Interviewer: A helical glutamate stands out at this site on bacterial protein-L-isoaspartate O-methyltransferase, pairing with an arginine of the nanobody binder.

The target is: MVDIQLKARGISDEKLIAIMAIIPRHLFISGKKPSESYGDYPLSIGCRQTISQPYMVAVMTELLRLTGREKVLEVGTGSGYQTAVLAELAQEVYTVERIPQLLKRSKKLLTELGYPNIYFRSGDGSRGWPEAAPFDSILVTAAASSIPPELKEQLADNGILVIPVGSSSNYQQLTVLRRSGNHFTVESGLGCRFVPLVRE

The starting nanobody is: QVKLEESGGGLVQAGGSLRLSCAASGRTFSFRITGWFRQTPGKERELVAAIGRFNGITHYADSVKGRFTISRDNAKSTVYLQMNSLKPEDTAVYYCAAIEFGSNDMYWGPGTQVTVSS

Predicted structure:
């Protein structure tokens, strides 16, 4: 991923550009396998064909407004690229992947790259990680029809949750949920396309 | 207070070489990433090279790849940019920057001018 491409698409955070530049992205992209829950099959719908994966990683990361002190939950480890970016910017990253074989590969790669602050779990990430809750930030890299209630419950006060929301037959939008006490505010934003979040 | 100070800039003929240094002083934490940016008049600042704390992973802008080398001397808290085969388009103010582990603060040096004459 070239820093010029991020800047051309409006990403101007020099810190984020530097972090994403030093992560050896080709190791994550070439080693990523489509899981059965993610399918081989990103749909092109209507006037939006694709959103660059590096661009989407940058956008989702910026929305979390990480300061370096956060305990982060990532739902959908995937290739581990987003996980690596989070690990550079947060205190701890707890990541959940439904497909055990995919998690085994991403865990091996991230451990070999020297990220000491990542905790891995195989399982249904839509139910969060109650034993480590609450989380200051939650990032979901799979689309849901609505925000899972367990994730809202596990979000810390003043926390930020970022999740693609939409159905398989409609456009999806990145959704930002913020917690203040027992109140939540929800904002919808950029259109996107992610594989479905599978709830078991 | 963390301070970054660049040195080694100056005037050089095309095809020549320079080595920039970036020394960190003051209260220092482990830096996660150290890098060099450059800015030409009328253009936005661009990343030239970066080196990560973990595994020594490096990155170079396409325009300098093969000609520039970033390296680190941890004992001296110093990062270097060796710039070889310099071209007039490498003329810029070069800034050292660092990202601190444990917070997301980014620190910048004051910049050093590099001028490559044809």
């Amino acid at each position: 991923m070239v820093d010029i491409q991020l800047k051309a698409r409006g990403i101007s955070d020099e810190k984020l550009i530097a972090i994403m530049a030093i992560i050896p992205r080709h190791l994550f992209i070439s080693g990523k396998k489509p899981s059965e829950s993610y399918g081989d099959y990103p749909l092109s719908i209507g006037c939006r064909q694709t959103i660059s994966q590096p661009y989407m990683v940058a956008v989702m990361t910026e929305l979390l407004r990480l300061t370096g002190r956060e305990k982060v939950l990532e739902v959908g480890t995937g290739s581990g690229y987003q996980t690596a970016v989070l690990a550079e910017l947060a205190q701890e990253v707890y990541t959940v992947e439904r497909i055990p074989q995919l998690l085994k590969r991403s865990k091996k790669l991230l451990t070999e790259l020297g990220y000491p602050n990542i905790y891995f779990r195989s399982g249904d990430g839509s139910r969060g990680w109650p034993e480590a809750a609450p989380f200051d930030s939650i990032l979901v890299t799979a689309a849901a029809s609505s925000i899972p209630p367990e994730l809202k419950e596990q979000l810390a006060d003043n926390g930020i949750l970022v999740i693609p929301v939409g159905s398989s037959s409609n456009y999806q939008q990145l959704t930002v949920l913020r917690r203040s006490g027992n109140h939540f505010t929800v904002e919808s934003g950029l259109g996107c396309r992610f594989v479905p979040l599978v709830r078991e | 207070q963390v301070k970054l100070e660049e040195s080694g800039g100056g005037l050089v003929q095309a095809g020549g070489s320079l080595r920039l240094s970036c020394a960190a002083s003051g209260r220092t934490f482990s830096f996660r990433i150290t890098g060099w940016f450059r800015q030409t008049p009328g253009k936005e600042r661009e990343l030239v090279a970066a080196i990560g704390r973990f595994n020594g992973i490096t990155h170079y802008a396409d325009s300098v790849k093969g000609r520039f080398t970033i390296s680190r001397d941890n004992a001296k808290s110093t990062v270097y940019l060796q710039m070889n085969s310099l071209k007039p388009e490498d003329t810029a103010v070069y800034y050292c920057a660092a990202i601190e582990f444990g917070s997301n603060d980014m620190y910048w040096g004051p910049g050093t001018q590099v001028t490559v004459s044809s």

Designer: That is target Glu88, opposite binder Arg32, numbering sequentially along each chain. Every structure and binding effect here is computed, not measured.

Interviewer: Does p.Asn104Leu, in CDR3, improve binding?

Designer: No, predicted binding worsens. Asn104 hydrogen-bonds to the backbone of target Thr67 and Leu89. Leucine still rests against both but loses those bonds, suggesting this spot needs polarity.

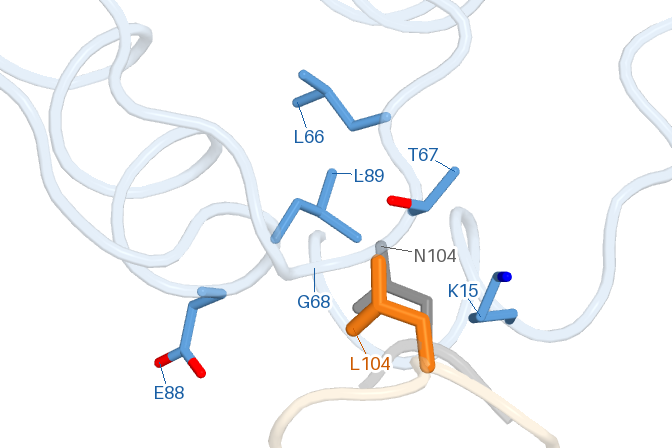
The p.Asn104Leu swap near target Lys15, Thr67 and Leu89, with the old side chain gray, the new orange and target residues blue. Each close-up shows one of several predicted models, with close polar atoms joined by dashes; the text follows the consensus of the predictions, so the two can differ.

Interviewer: Is p.Ile57Leu, in CDR2, expected to keep, gain or lose binding?

Designer: Likely to gain a great deal. Isoleucine touches target Pro24, whereas leucine reaches Ile22, Leu113 and Tyr115. Branching farther from the backbone probably suits that hydrophobic patch. This mutant becomes the current lead.

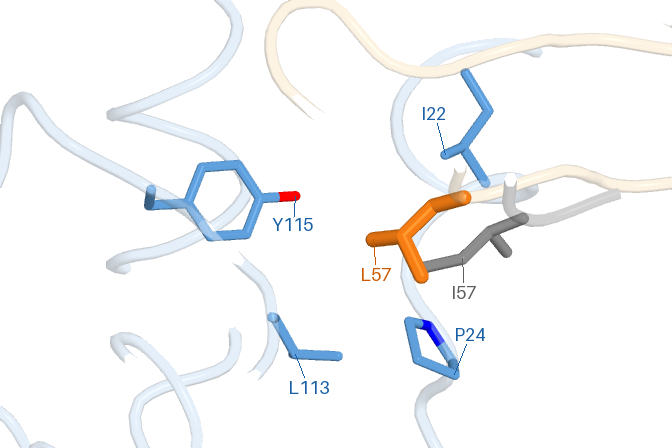
The p.Ile57Leu swap with target Ile22, Pro24, Leu113 and Tyr115.

Interviewer: Consider p.Ile51Leu and p.Phe54Tyr in CDR2, with p.Ser103Leu in CDR3. Do they raise, lower or preserve binding?

Designer: They lower it, as modelled. Tyr54 gains a hydrogen bond to target Asn117 but gives up phenylalanine's contact with Tyr115. Position 51 still only grazes target Ile22, and 103 keeps its backbone bond to Thr67. No single swap can be blamed.

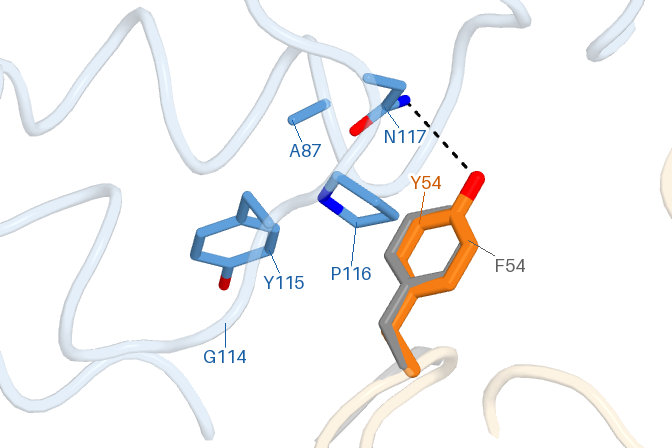
The p.Phe54Tyr swap with target Tyr115, Pro116 and Asn117.

Interviewer: Does p.Arg32His in CDR1, with p.Gly52Ile and p.Phe54Tyr, improve binding?

Designer: No, the prediction is far worse. His32 hydrogen-bonds to target Glu88 without arginine's salt bridge, Ile52 adds bulk but little contact, and Tyr54 leaves Tyr115, Pro116 and Asn117. The binder shifts, and its framework Phe37 and Arg45 lose their hold on target Glu14.

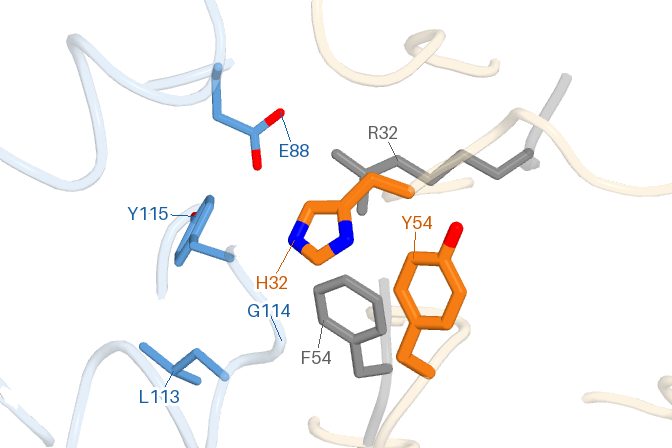
The p.Phe54Tyr and p.Arg32His swaps near target Glu88, Gly114 and Tyr115, with the old binder overlaid on the new pose.

Interviewer: Should p.Gly102Asp, in CDR3, keep, gain or lose binding?

Designer: Likely to lose it. Glycine's backbone bond to target Thr67 gives way to one with Arg69, and binder Arg32 loses its salt bridge. The loop may need glycine's flexibility.

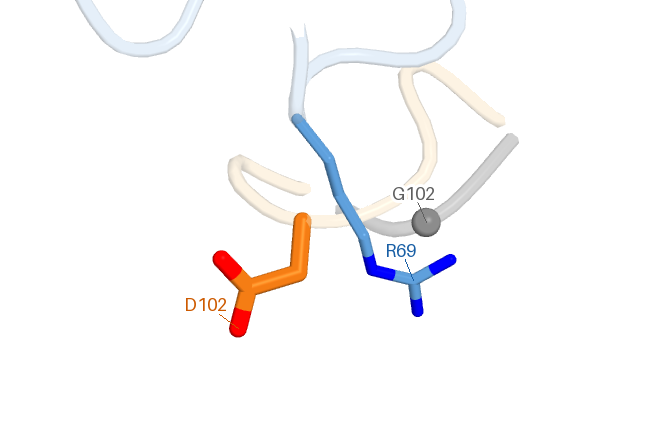
The p.Gly102Asp swap beside target Arg69, with the old binder overlaid on the new pose.

Interviewer: Consider p.Ile51Leu, p.Leu57Phe and p.Ser103Gln. What happens to binding?

Designer: It falls sharply in the prediction. Phe57 touches target Pro24 and Leu113 but loses Ile22 and Tyr115, Gln103 loses the backbone bond to Thr67, and Leu51 remains marginal. The ring may fit poorly, though these effects cannot be separated.

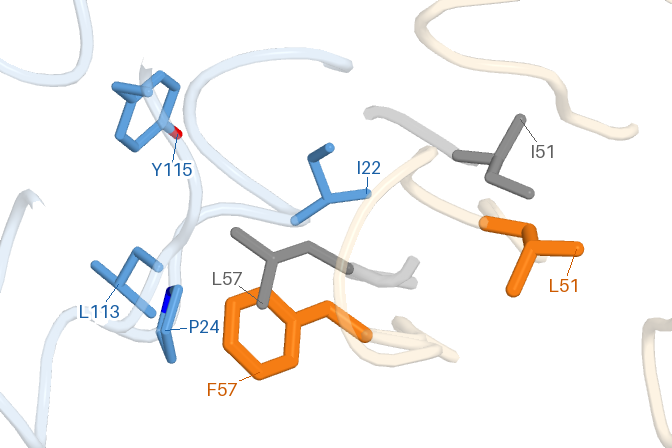
The p.Leu57Phe and p.Ile51Leu swaps with target Ile22, Pro24, Leu113 and Tyr115.

Interviewer: Does p.Gly102Glu improve binding?

Designer: No, predicted binding is much worse. Glutamate forms a salt bridge with target Arg69, but the backbone bond to Thr67 and binder Arg32's salt bridge both disappear. As with aspartate, the charge apparently cannot repay the loss of glycine.

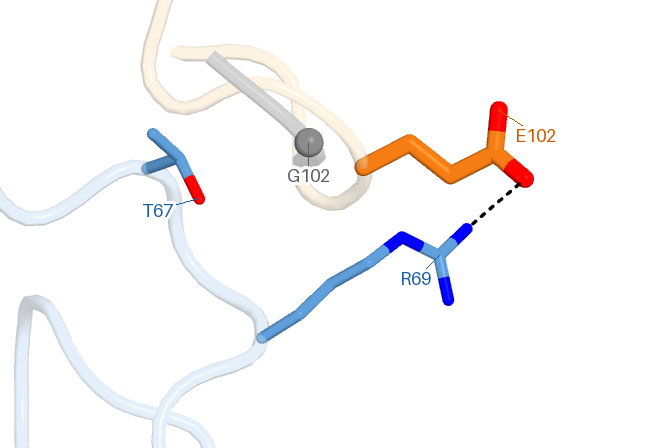
The p.Gly102Glu swap with target Thr67 and Arg69.

Interviewer: Would p.Ile33Val, in CDR1, keep, gain or lose binding?

Designer: Likely to lose it. Ile33 has no stable target contact in the current lead, while valine touches Ala18 and Ile19. However, binder Leu47 and Ala50 lose target Ala18 and Ile22, and Arg32's salt bridge goes. Isoleucine may help position its neighbours.

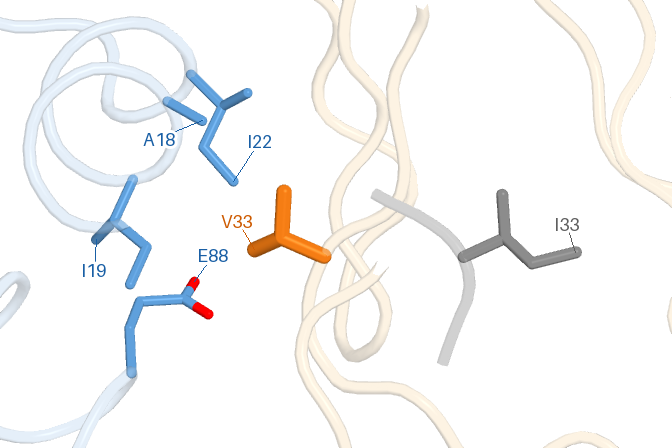
The p.Ile33Val swap near target Ala18, Ile19 and Ile22, with the old binder overlaid on the new pose.

Interviewer: Consider p.Leu57Tyr, with p.Phe101His and p.Met106Arg in CDR3. Is binding raised, lowered or preserved?

Designer: Greatly lowered, by prediction, and no reliable binding arrangement emerges. Leu57 sits on the hydrophobic patch, Met106 lies against target Glu14 and Lys15, and Phe101 skims Thr67 and Arg69. All three become more polar, but without a trustworthy structure the cause stays open.

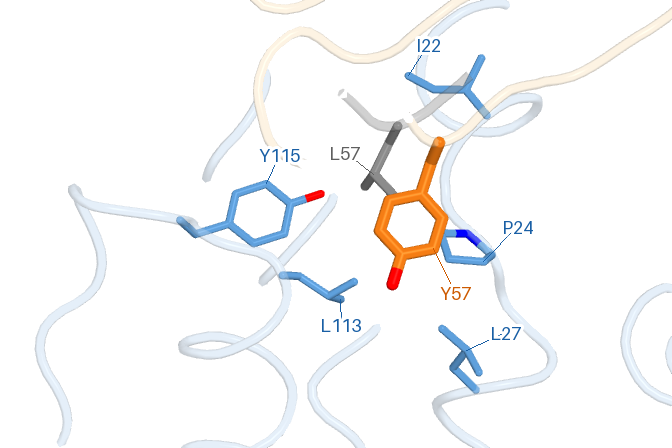
The p.Leu57Tyr swap with target Ile22, Pro24, Leu113 and Tyr115.

Interviewer: Do p.Gly52Ser, p.Phe54Leu and p.Asn55Thr, all in CDR2, improve binding?

Designer: Yes, predicted binding improves. Where glycine made little contact, Ser52 meets target Ile22 and hydrogen-bonds to Glu88. Leu54 keeps Tyr115 and Pro116, while Thr55 trades Leu113 for Gly114 and Tyr115. Binder Arg32 loses its salt bridge but lies against Glu88 and Leu89 and bonds to Gly68's backbone. The swaps share the credit, and all three join Leu57 in the current lead.

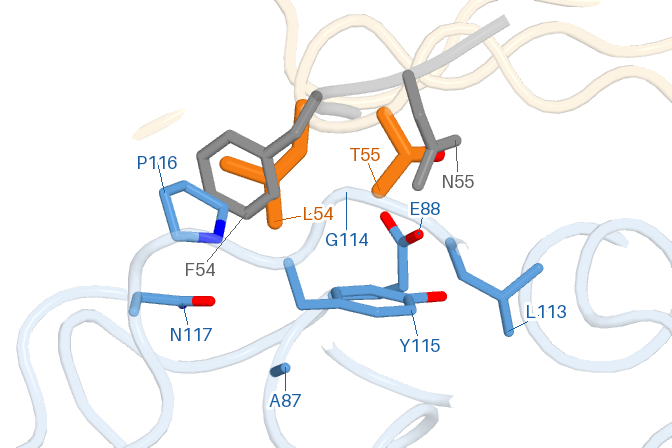
The p.Phe54Leu and p.Asn55Thr swaps with target Leu113, Gly114, Tyr115 and Pro116.

Interviewer: Are p.Phe29Ser and p.Thr34Met in CDR1, with p.Ser103Thr, expected to keep, gain or lose binding?

Designer: Likely to keep it. Positions 29 and 34 have no lasting target contact before or after, and Thr103 retains the backbone bond to Thr67. The current lead stands.

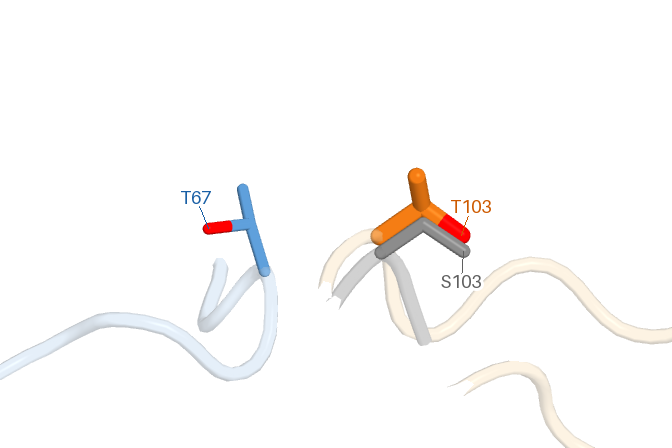
The p.Ser103Thr swap beside target Thr67.

Interviewer: Consider p.Ser103Thr alone. Does it raise, lower or preserve binding?

Designer: It preserves predicted binding, so serine stays. The bond to target Thr67 uses the backbone, and an extra methyl group seems tolerable.

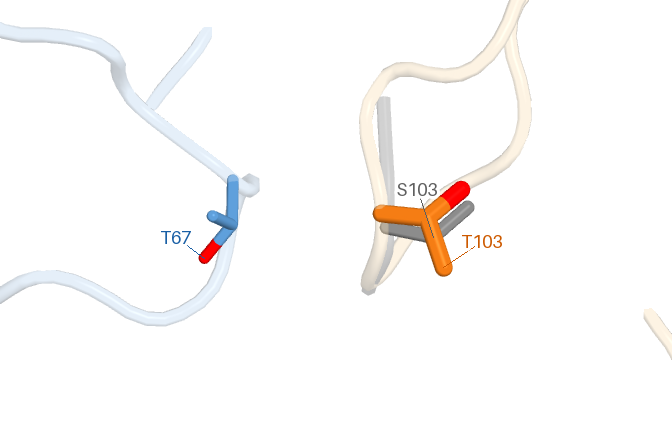
The p.Ser103Thr swap on its own, with target Thr67.

Interviewer: Does p.Asn104Asp improve binding?

Designer: No, it is predicted to bind worse. Aspartate gains a salt bridge to target Arg65 but loses the bonds to the backbone of Leu66, Thr67 and Leu89. Like leucine, it lacks asparagine's side-chain hydrogen-bond donor, which probably matters.

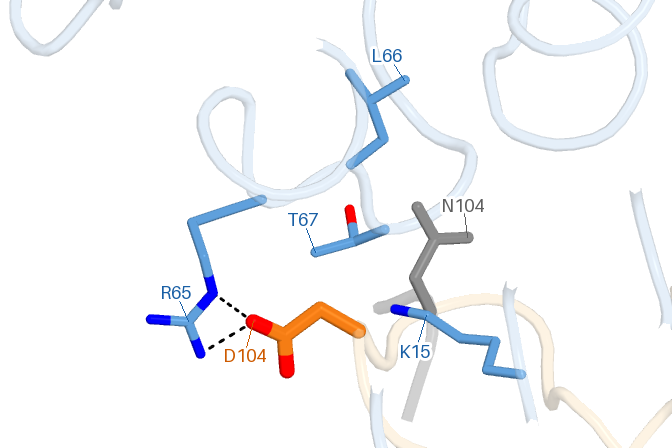
The p.Asn104Asp swap near target Lys15, Arg65, Leu66 and Thr67, with the old binder overlaid on the new pose.

Interviewer: Should p.Asp105Asn, in CDR3, keep, gain or lose binding?

Designer: Likely to keep it. Neither residue steadily contacts the target, so the charge seems unimportant. The current lead is unchanged.

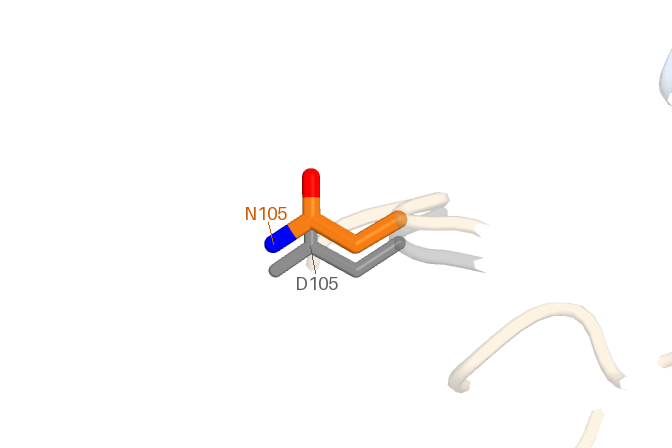
The p.Asp105Asn swap, with no target residue close enough to draw.

Interviewer: Consider p.Asn104His. Which way does binding move?

Designer: Steeply down, in the model. Histidine holds none of asparagine's contacts with target Lys15, Leu66, Thr67 or Leu89. It can donate hydrogen bonds, but its ring presumably does not fit where the compact amide does.

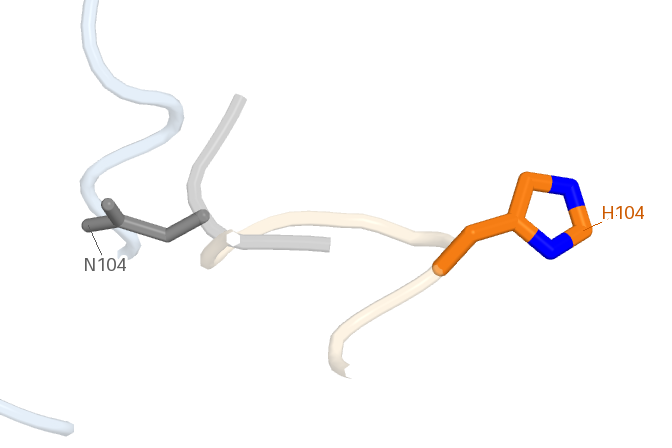
The p.Asn104His swap, with the old binder overlaid on the new pose and no target residue close enough to draw.

Interviewer: Does p.Ser103Leu alone improve binding?

Designer: No, predicted binding is far worse. The backbone bond to target Thr67 survives, so local contacts don't explain it. Binder Arg32 loses its bond to Gly68 and its packing against Glu88 and Leu89, hinting that bulk here disturbs neighbouring loops.

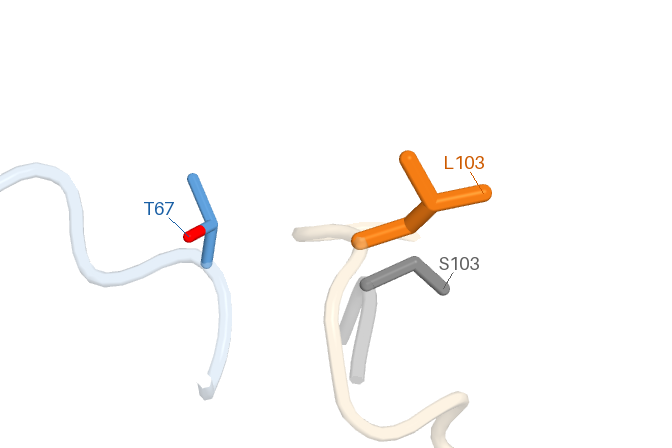
The p.Ser103Leu swap beside target Thr67.

Interviewer: Which design comes out best?

Designer: The one carrying p.Gly52Ser, p.Phe54Leu, p.Asn55Thr and p.Ile57Leu. It is predicted to bind far better than the start, with a confidently modelled interface.

Its sequence is: QVKLEESGGGLVQAGGSLRLSCAASGRTFSFRITGWFRQTPGKERELVAAISRLTGLTHYADSVKGRFTISRDNAKSTVYLQMNSLKPEDTAVYYCAAIEFGSNDMYWGPGTQVTVSS

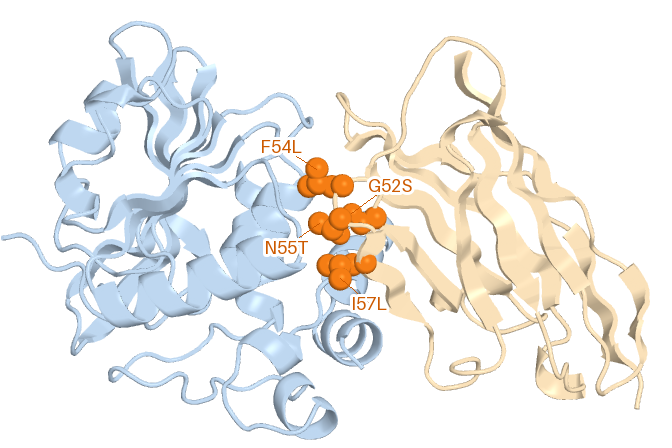
The final complex, target pale blue and binder pale orange, with side chains that differ from the start as orange spheres.

Interviewer: What does this target want from a binder?

Designer: The predictions favor leucine at binder position 57, against target Ile22 and Leu113. They favor Ser52, Leu54 and Thr55 as a set, offering a hydroxyl to target Glu88 and modest side chains to Gly114, Tyr115 and Pro116.

In CDR3, they favor glycine at 102, small serine or threonine at 103, and asparagine at 104 to bond with the target backbone at Leu66, Thr67 and Leu89. Binder Arg32 stays against Glu88, Ile33 against Ile19 and Ile22, and Phe37, Arg45, Met106 and Trp108 around Glu14.

They disfavor acids at 102, leucine at 103, valine at 33 and every replacement tried at 104. Rings at 57 also fare badly, though only seen alongside other swaps. Above all, they discourage trading CDR3's bonds to the target backbone for a new salt bridge.